Substitutions in an antibody Fv modelled against a disulfide oxidoreductase

The target was a disulfide oxidoreductase, possibly a single domain of it, with residues written here without a prefix: MENIPKITDDTILADILKHPKASEILAKYKLPCLHCPMSAYEINMLRIGDVAKRYGLDIKGLLEELNKSCR

The starting Fv, with heavy (H:) and light (L:) residues numbered sequentially along each chain: VH: EVQLVESGGGLIQPGGSLRLSCSASEFTISDHAMTWVRQAPGKGLEWVSIIFTIEITDYADSVKGRFSISRDDSRNTLYLQMNSLRAEDTAVYYCARVKLSEIGDKPLAALDIWGQGTMVTVSS VL: QSALTQPPSASGSPGQSVTISCTGTRSDIGADNLVSWYQQHPGKAPKLIISENSKRPSGVPARFSGSKSGNRASLTVSGLQTEDEADYYCSSRHANKPSIVFGTGTKVTVL

Computed backbone of the complex, before any changes:
Amino acid sequence: MENIPKITDDTILADILKHPKASEILAKYKLPCLHCPMSAYEINMLRIGDVAKRYGLDIKGLLEELNKSCR
Amino acid sequence: EVQLVESGGGLIQPGGSLRLSCSASEFTISDHAMTWVRQAPGKGLEWVSIIFTIEITDYADSVKGRFSISRDDSRNTLYLQMNSLRAEDTAVYYCARVKLSEIGDKPLAALDIWGQGTMVTVSS
Amino acid sequence: QSALTQPPSASGSPGQSVTISCTGTRSDIGADNLVSWYQQHPGKAPKLIISENSKRPSGVPARFSGSKSGNRASLTVSGLQTEDEADYYCSSRHANKPSIVFGTGTKVTVL
């Protein structure tokens, strides 16, 4: 009985980044530098859907690939 | 000294609009997440809105769609645009700075600098 | 869920200790989220007195201490003084949202 939570647009960025492949996938979708000082301390508060909207990213494609690779 | 000063409060009729300002001294507001918190007379504290350093915003359900948080980095000033005001919005409005966590991956919810507040009264 | 639960009041005599509870859920305090505490005197802005469950900012007297276990946080004011008479609020973050949640508030009276 394993319920691995689905990654949705409400998923906190820090939780996504716990997965080994997440950084590579986020970079493929052109997410801006997550190691820049301006964003580093906010990763525990930001939702991936809001980040994608802010930067105009393909949220559908991103979520599909994250759920394939990081679950 | 590190300081926040709110302004723009006043008496307004239901349905009206107000813009609150929060001027910061001795720190750069764009380096911090910033919040608005309100307190109705005789009541507790209620979170209203947050703006992150990368300008992502969020709001309490009670104000979503009516209030808009923003900042002007050149003026080092935080704003709260309040539209479609209701009697229930009557409160002292505080701006507050989110304290930066020095270590770790744990969520932070501490507000280390508060302004003295500005009163908004929504009444016929 | 709109608020963390606190007792509405607490009291003690000068020199005694008062402990205020702050009870949350698995979605906030119980989700390994940090707790902060604020002191508010009448007519004044809140002031941060405890952050990160138990840390005192510079200038906060050592008689203020905080702890957290499970879904519950506590603020203890030892050596109670008349200036400690105020309202006290806990706060934490919701686990899946950027929202800040405050406690219902506790009025501390010094007898």

Every structure and binding effect described here was predicted by computation, and none was measured.

1. With H:L100->I, the predicted hold of the Fv on the target was unchanged. This CDR-H3 leucine lay against the helical residue Y41, and isoleucine did the same, although L:R93 lost its contact with M45 elsewhere. The two isomers differ only in where they branch, and either apparently gave the tyrosine an adequate nonpolar partner. The starting design remained the parent sequence.

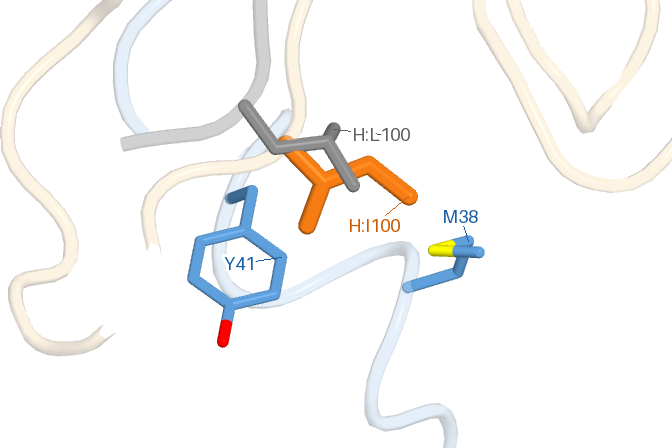
H:L100->I beside M38 and Y41, with the old side chain in gray, the new one in orange and target residues in blue. Throughout, dashed lines are the polar contacts of just the one model drawn; only those that persist from model to model count as bonds in the text.

2. When L:K97->R was made in CDR-L3, predicted binding was essentially untouched. The lysine had rested against R47, in a target loop, whereas the arginine only grazed it. Both set one positive charge near another, so neither was an obvious partner for R47. The substitution was not kept.

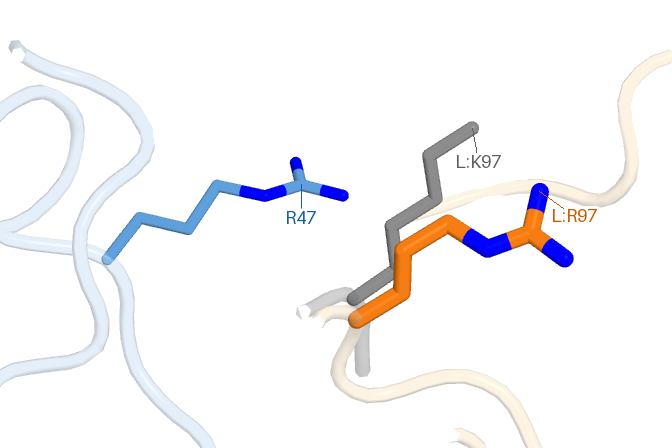
L:K97->R shown with target residue R47.

3. L:K97->M came out probably indistinguishable from the parent sequence in affinity. Methionine kept a long, flexible side chain while removing the charge, and it too made only glancing contact with R47. Since lysine, arginine and methionine fared alike, neither the charge nor the packing at this position seemed to count for much. The lysine stayed.

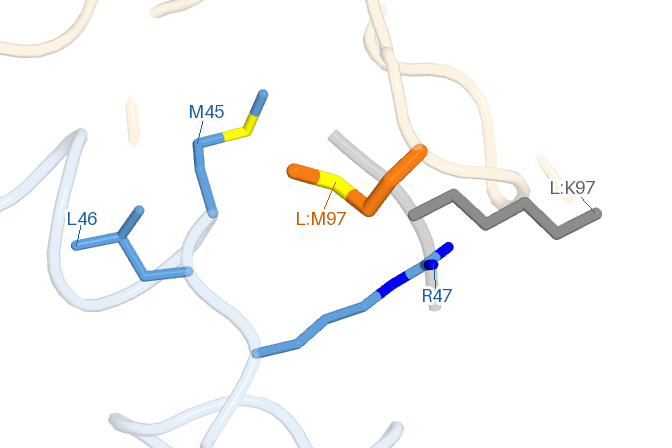
L:K97->M shown with M45, L46 and R47.

4. The predicted affinity of the variant combining H:F52->G, H:D58->S, H:L100->M and H:G104->D sank below that of the parent sequence. It could not be placed reliably on the target, so only the old contacts offered clues. H:F52 in CDR-H2 had covered E42, M45 and L46, and H:L100 had met Y41, while H:D58 and H:G104 merely brushed R47 and N44, respectively. Stripping an aromatic ring from a largely nonpolar patch was the likeliest cause, but the four substitutions could not be separated. All were discarded.

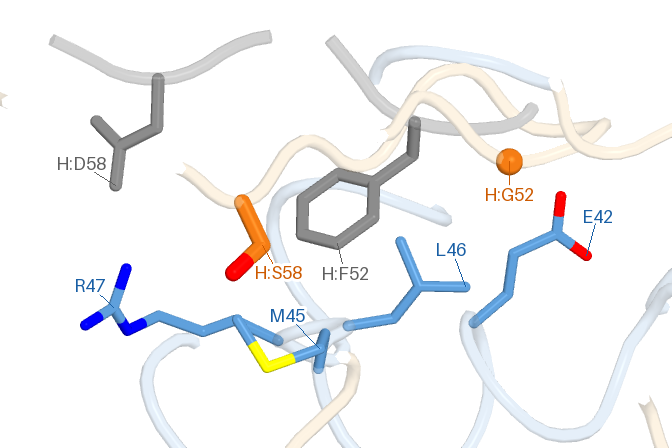
H:F52->G and H:D58->S shown with E42, M45, L46 and R47.

5. With H:D31->K in CDR-H1, the modelled grip on the target stayed about the same. Neither aspartate nor lysine made a persistent contact with the target, which probably explained why a full charge reversal mattered so little. The backbone hydrogen bond from L:N96 to R47 disappeared without evident cost. The parent sequence was retained.

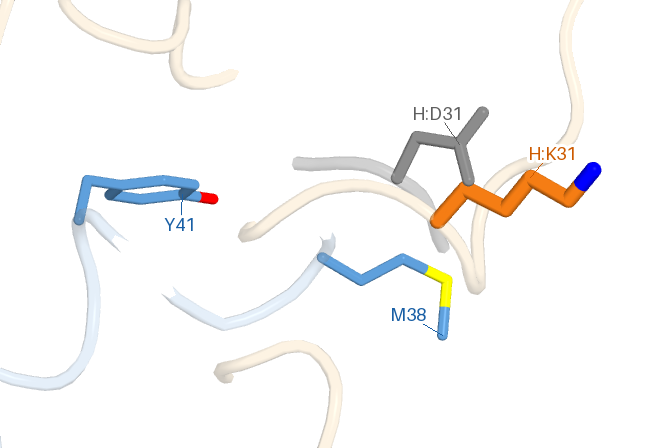
H:D31->K shown with M38 and Y41.

6. When H:I54->L, H:L100->I, H:E102->K and L:N96->R were made together, predicted binding improved. The Fv also shifted on the target. In CDR-H2, H:I54 had lain against L46 and Y55 with a backbone hydrogen bond to R54; the leucine instead reached P32 and S39, and its backbone bonded to Y55. H:I100 spread from Y41 onto E42 and M45. In CDR-H3, H:E102 had found no stable partner, but the lysine lay along Y41 and N44, and its positive charge may have suited the neighbourhood of E42. L:R96 only skimmed R47, giving up the backbone bond of the asparagine. Elsewhere, H:D31 settled against M38 and H:E55 gained a backbone bond to R54. Because H:L100->I had been neutral alone, the gain presumably came from the other substitutions or from the combination. This variant became the parent sequence.

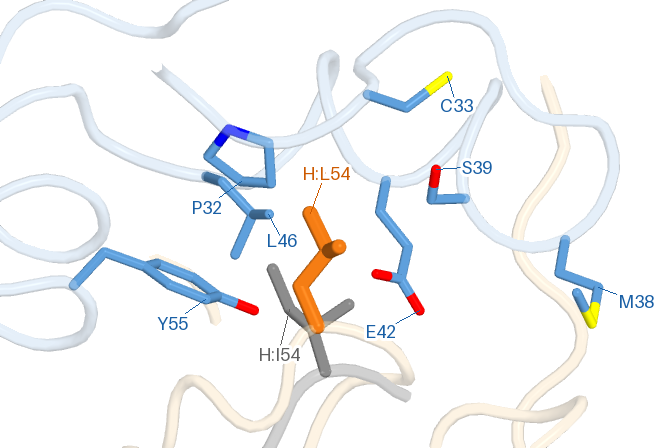
H:I54->L among P32, S39, L46, Y55 and neighbouring target residues.

7. The set H:D31->L, H:T53->K, H:I100->R and H:P107->H came out probably far looser than the parent sequence, and no dependable complex emerged. H:T53 in CDR-H2 had fitted against E42, hydrogen bonding to it through both backbone and side chain. Lysine might look a natural partner for a glutamate, but it is much too long to reproduce that close geometry. Arginine at H:100 put a bulky charge where isoleucine had covered Y41, E42 and M45. Either could have been disruptive, and the changes to H:D31, on M38, and H:P107, loosely near N44 and M45, could not be excluded. None was kept.

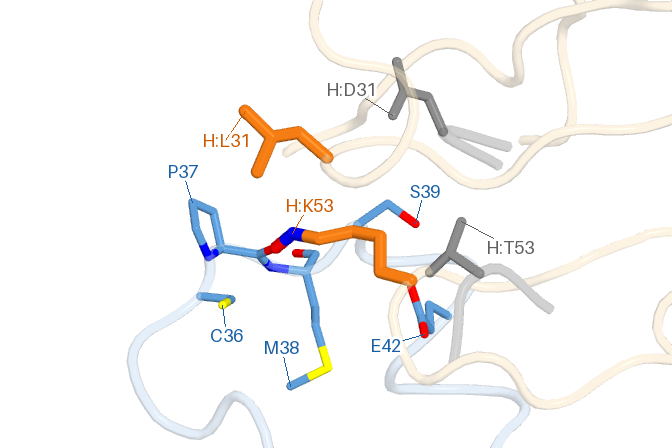
H:T53->K and H:D31->L shown with M38, S39, E42 and nearby target residues.

8. For the variant carrying H:F52->S, H:E55->Q, H:S101->G and L:P98->A, predicted affinity fell far below that of the parent sequence. Again the Fv found no convincing placement. Serine could hardly replace the phenylalanine over E42, M45 and L46, and neutral glutamine could not keep the salt bridge between H:E55 and R54. H:S101 had been marginal to Y41, while L:P98 had leaned on M45; glycine and alanine may also have made their loops more flexible. The losses in CDR-H2 were plausible causes, though neither was isolated, and the variant was dropped.

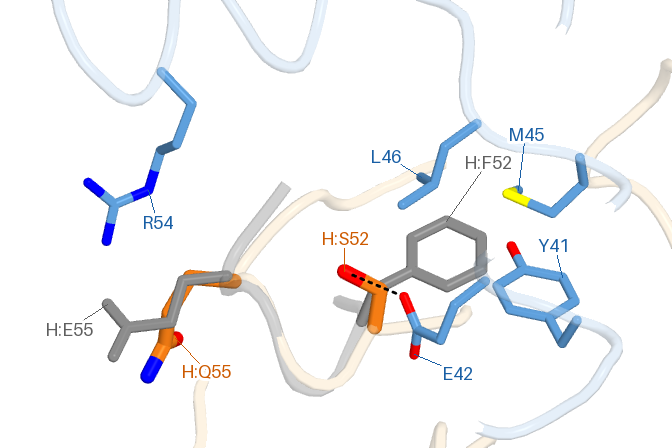
H:F52->S and H:E55->Q shown with E42, M45, L46 and R54.

9. With H:A33->R, H:F52->V, L:R96->I and L:K97->Y, the predicted hold loosened greatly, and the resulting arrangement was too uncertain to interpret. Valine preserved the nonpolar character of H:F52 but lacked its reach across E42, M45 and L46. H:A33 in CDR-H1 had sat just within range of E42, and arginine may have crowded that site despite its complementary charge. Both light-chain residues had been peripheral to R47. Glycine, serine and valine at H:52 had now each accompanied a loss, which pointed to the ring without proving the case. The parent sequence stood.

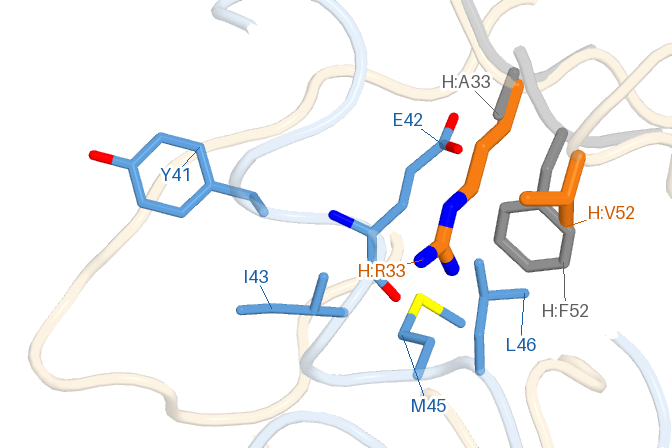
H:F52->V and H:A33->R, laid onto the pose of the parent sequence, with E42, M45, L46 and adjacent target residues.

10. When H:P107->V was made alone, binding was predicted to improve. The CDR-H3 proline had only brushed N44 and M45, whereas valine sat properly against N44, and H:K102 gained a hydrogen bond to the same asparagine. Releasing the backbone constraint of proline may have let the loop settle around N44, with the compact branched side chain supplying the packing. The substitution was carried into the parent sequence.

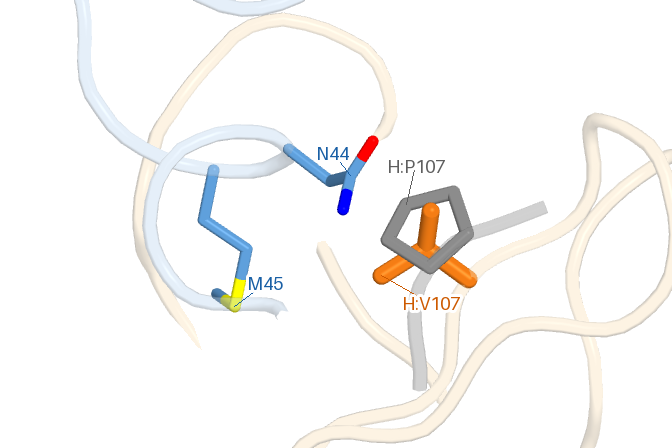
H:P107->V shown with N44 and M45.

11. The reversions H:L54->I, H:I100->L, H:K102->E and H:V107->P together came out probably looser than the parent sequence. The Fv shifted again. The backbone bond of H:54 moved from Y55 back to R54 as isoleucine returned to L46, and H:L100 kept Y41 but let go of E42 and M45. H:E102 lost the lysine's packing on Y41 and N44 and its hydrogen bond. H:P107 still met N44, but H:A109 came away from M45. This variant differed from the start only by L:N96->R, so that substitution by itself evidently could not match the accumulated gains. The reversions were rejected.

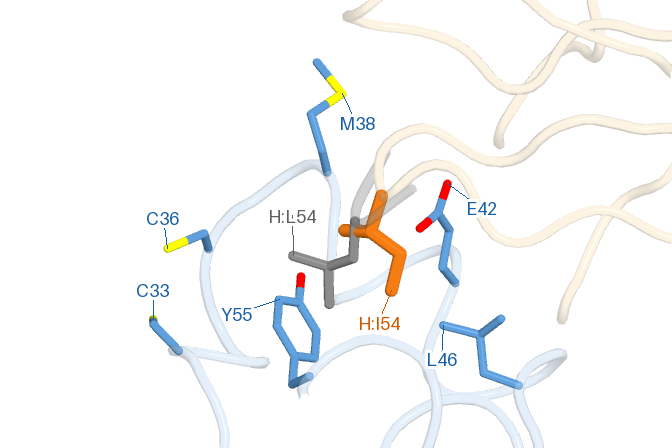
H:L54->I shown with C33, E42, L46, Y55 and neighbouring target residues.

12. The L:P98->Y variant's predicted affinity rose above that of the parent sequence. The CDR-L3 proline had by then been resting on R47. Tyrosine extended across L46 and D50 and hydrogen bonded to both D50 and the backbone of R47. A ring tipped with a hydroxyl seemed well matched to this spot, where a nonpolar leucine adjoins polar acceptors. Elsewhere, H:L54 picked up L46, H:V107 picked up M45, and L:R96 formed a backbone bond to R47. This variant became the parent sequence.

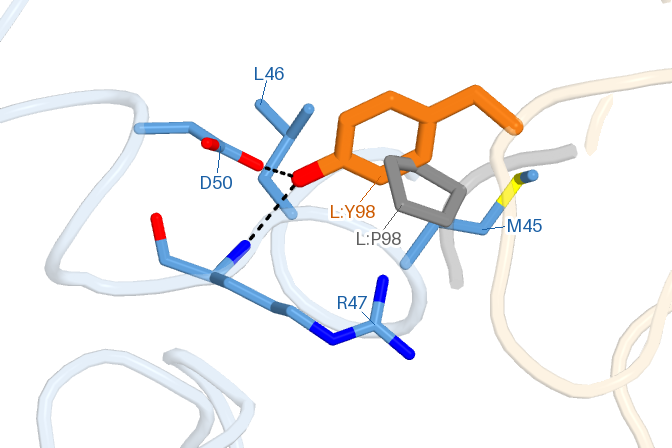
L:P98->Y shown with M45, L46, R47 and D50.

13. With H:I56->F, the modelled hold on the target loosened. This CDR-H2 isoleucine had nestled between L46 and the helix bearing D50, V51 and R54. Phenylalanine retained L46 and D50 but lost V51 and R54, so the larger side chain actually reached less of the target. The flat ring was probably the wrong shape for a recess that accommodated a branched aliphatic group. Isoleucine was kept.

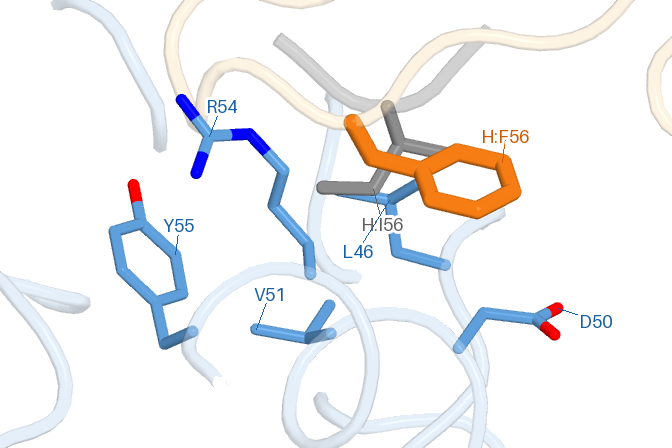
H:I56->F shown with L46, D50, V51, R54 and Y55.

14. When H:D31->Y, H:I100->L, H:S101->T and L:Y98->L were combined, predicted binding was severely compromised. The heavy-chain replacements kept their partners: H:Y31 lay on M38, H:L100 covered Y41, E42 and M45, and H:T101 remained at the fringe of Y41. L:L98 touched M45 and L46, but lost the packing on D50 and the hydrogen bonds to D50 and the R47 backbone. H:T53 gained packing and a hydrogen bond to the backbone of M38, evidently not enough to compensate. Loss of the tyrosine's polar contacts was the most visible explanation, although it may not account for the whole drop. The variant was discarded.

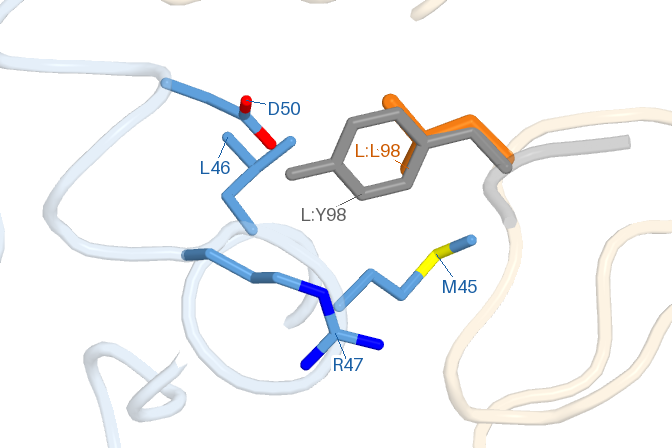
L:Y98->L shown with M45, L46, R47 and D50.

15. H:D31->K, tried in this newer background, came out probably indistinguishable from the parent sequence in affinity. Position H:31 now touched M38, and lysine did so just as aspartate had; an uncharged methionine would have little reason to prefer either charge. H:T53 again added packing on M38 and a hydrogen bond to its backbone, with no apparent benefit. The aspartate remained.

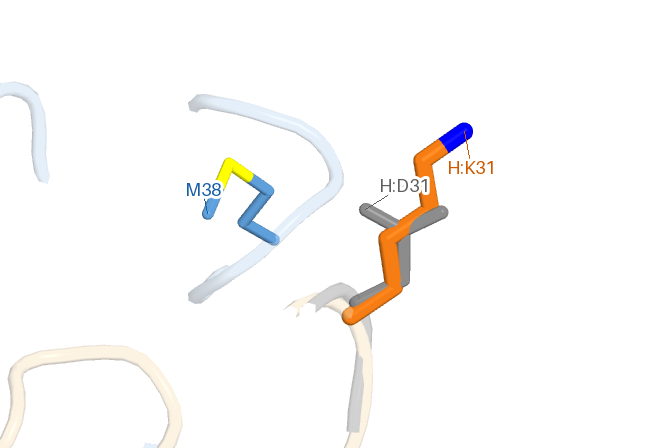
H:D31->K shown with M38.

The best design overall was variant 12, which carried H:I54->L, H:L100->I, H:E102->K, H:P107->V, L:N96->R and L:P98->Y. It was predicted to bind far better than the starting Fv, although its modelled interface was only moderately confident.

Its sequence was: VH: EVQLVESGGGLIQPGGSLRLSCSASEFTISDHAMTWVRQAPGKGLEWVSIIFTLEITDYADSVKGRFSISRDDSRNTLYLQMNSLRAEDTAVYYCARVKISKIGDKVLAALDIWGQGTMVTVSS VL: QSALTQPPSASGSPGQSVTISCTGTRSDIGADNLVSWYQQHPGKAPKLIISENSKRPSGVPARFSGSKSGNRASLTVSGLQTEDEADYYCSSRHARKYSIVFGTGTKVTVL

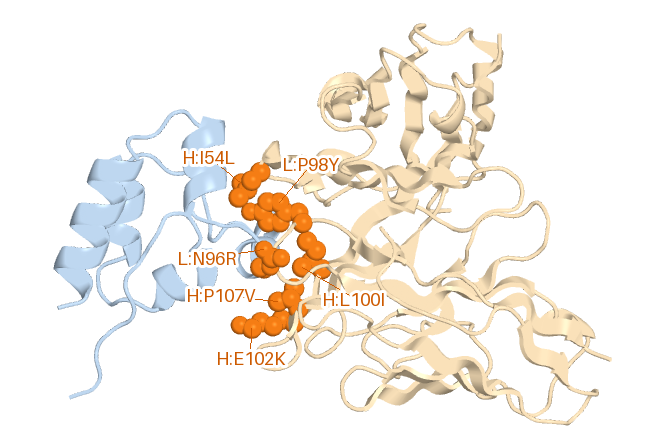
The whole final complex, with the target in pale blue, the Fv in pale orange and side chains that differ from the start as orange spheres.

The predictions favored a binder that covered the nonpolar surface around M45 and L46 and satisfied the polar groups bordering it. CDR-H2 carried much of this, with an aromatic ring at H:52 over E42, M45 and L46, a small hydrogen-bonding threonine at H:53 for E42, leucine at H:54 toward P32, S39 and L46, and an acid at H:55 for R54. Those preferences were inferred from combined substitutions, whereas isoleucine over phenylalanine at H:56 was tested directly. In CDR-H3, the models favored a branched aliphatic residue at H:100 against Y41, with lysine at H:102 and valine at H:107 engaging N44. From the light chain, they favored tyrosine at L:98 to span L46 and bond to D50 and the R47 backbone. Single changes of charge at H:31 and L:97 made little predicted difference. The changes to avoid were a bulky ring at H:56, a return to proline at H:107 or L:98 and, less certainly, shrinking H:F52, neutralizing H:E55, placing long cationic side chains at H:33, H:53 or H:100, or exchanging L:Y98 for a purely nonpolar residue.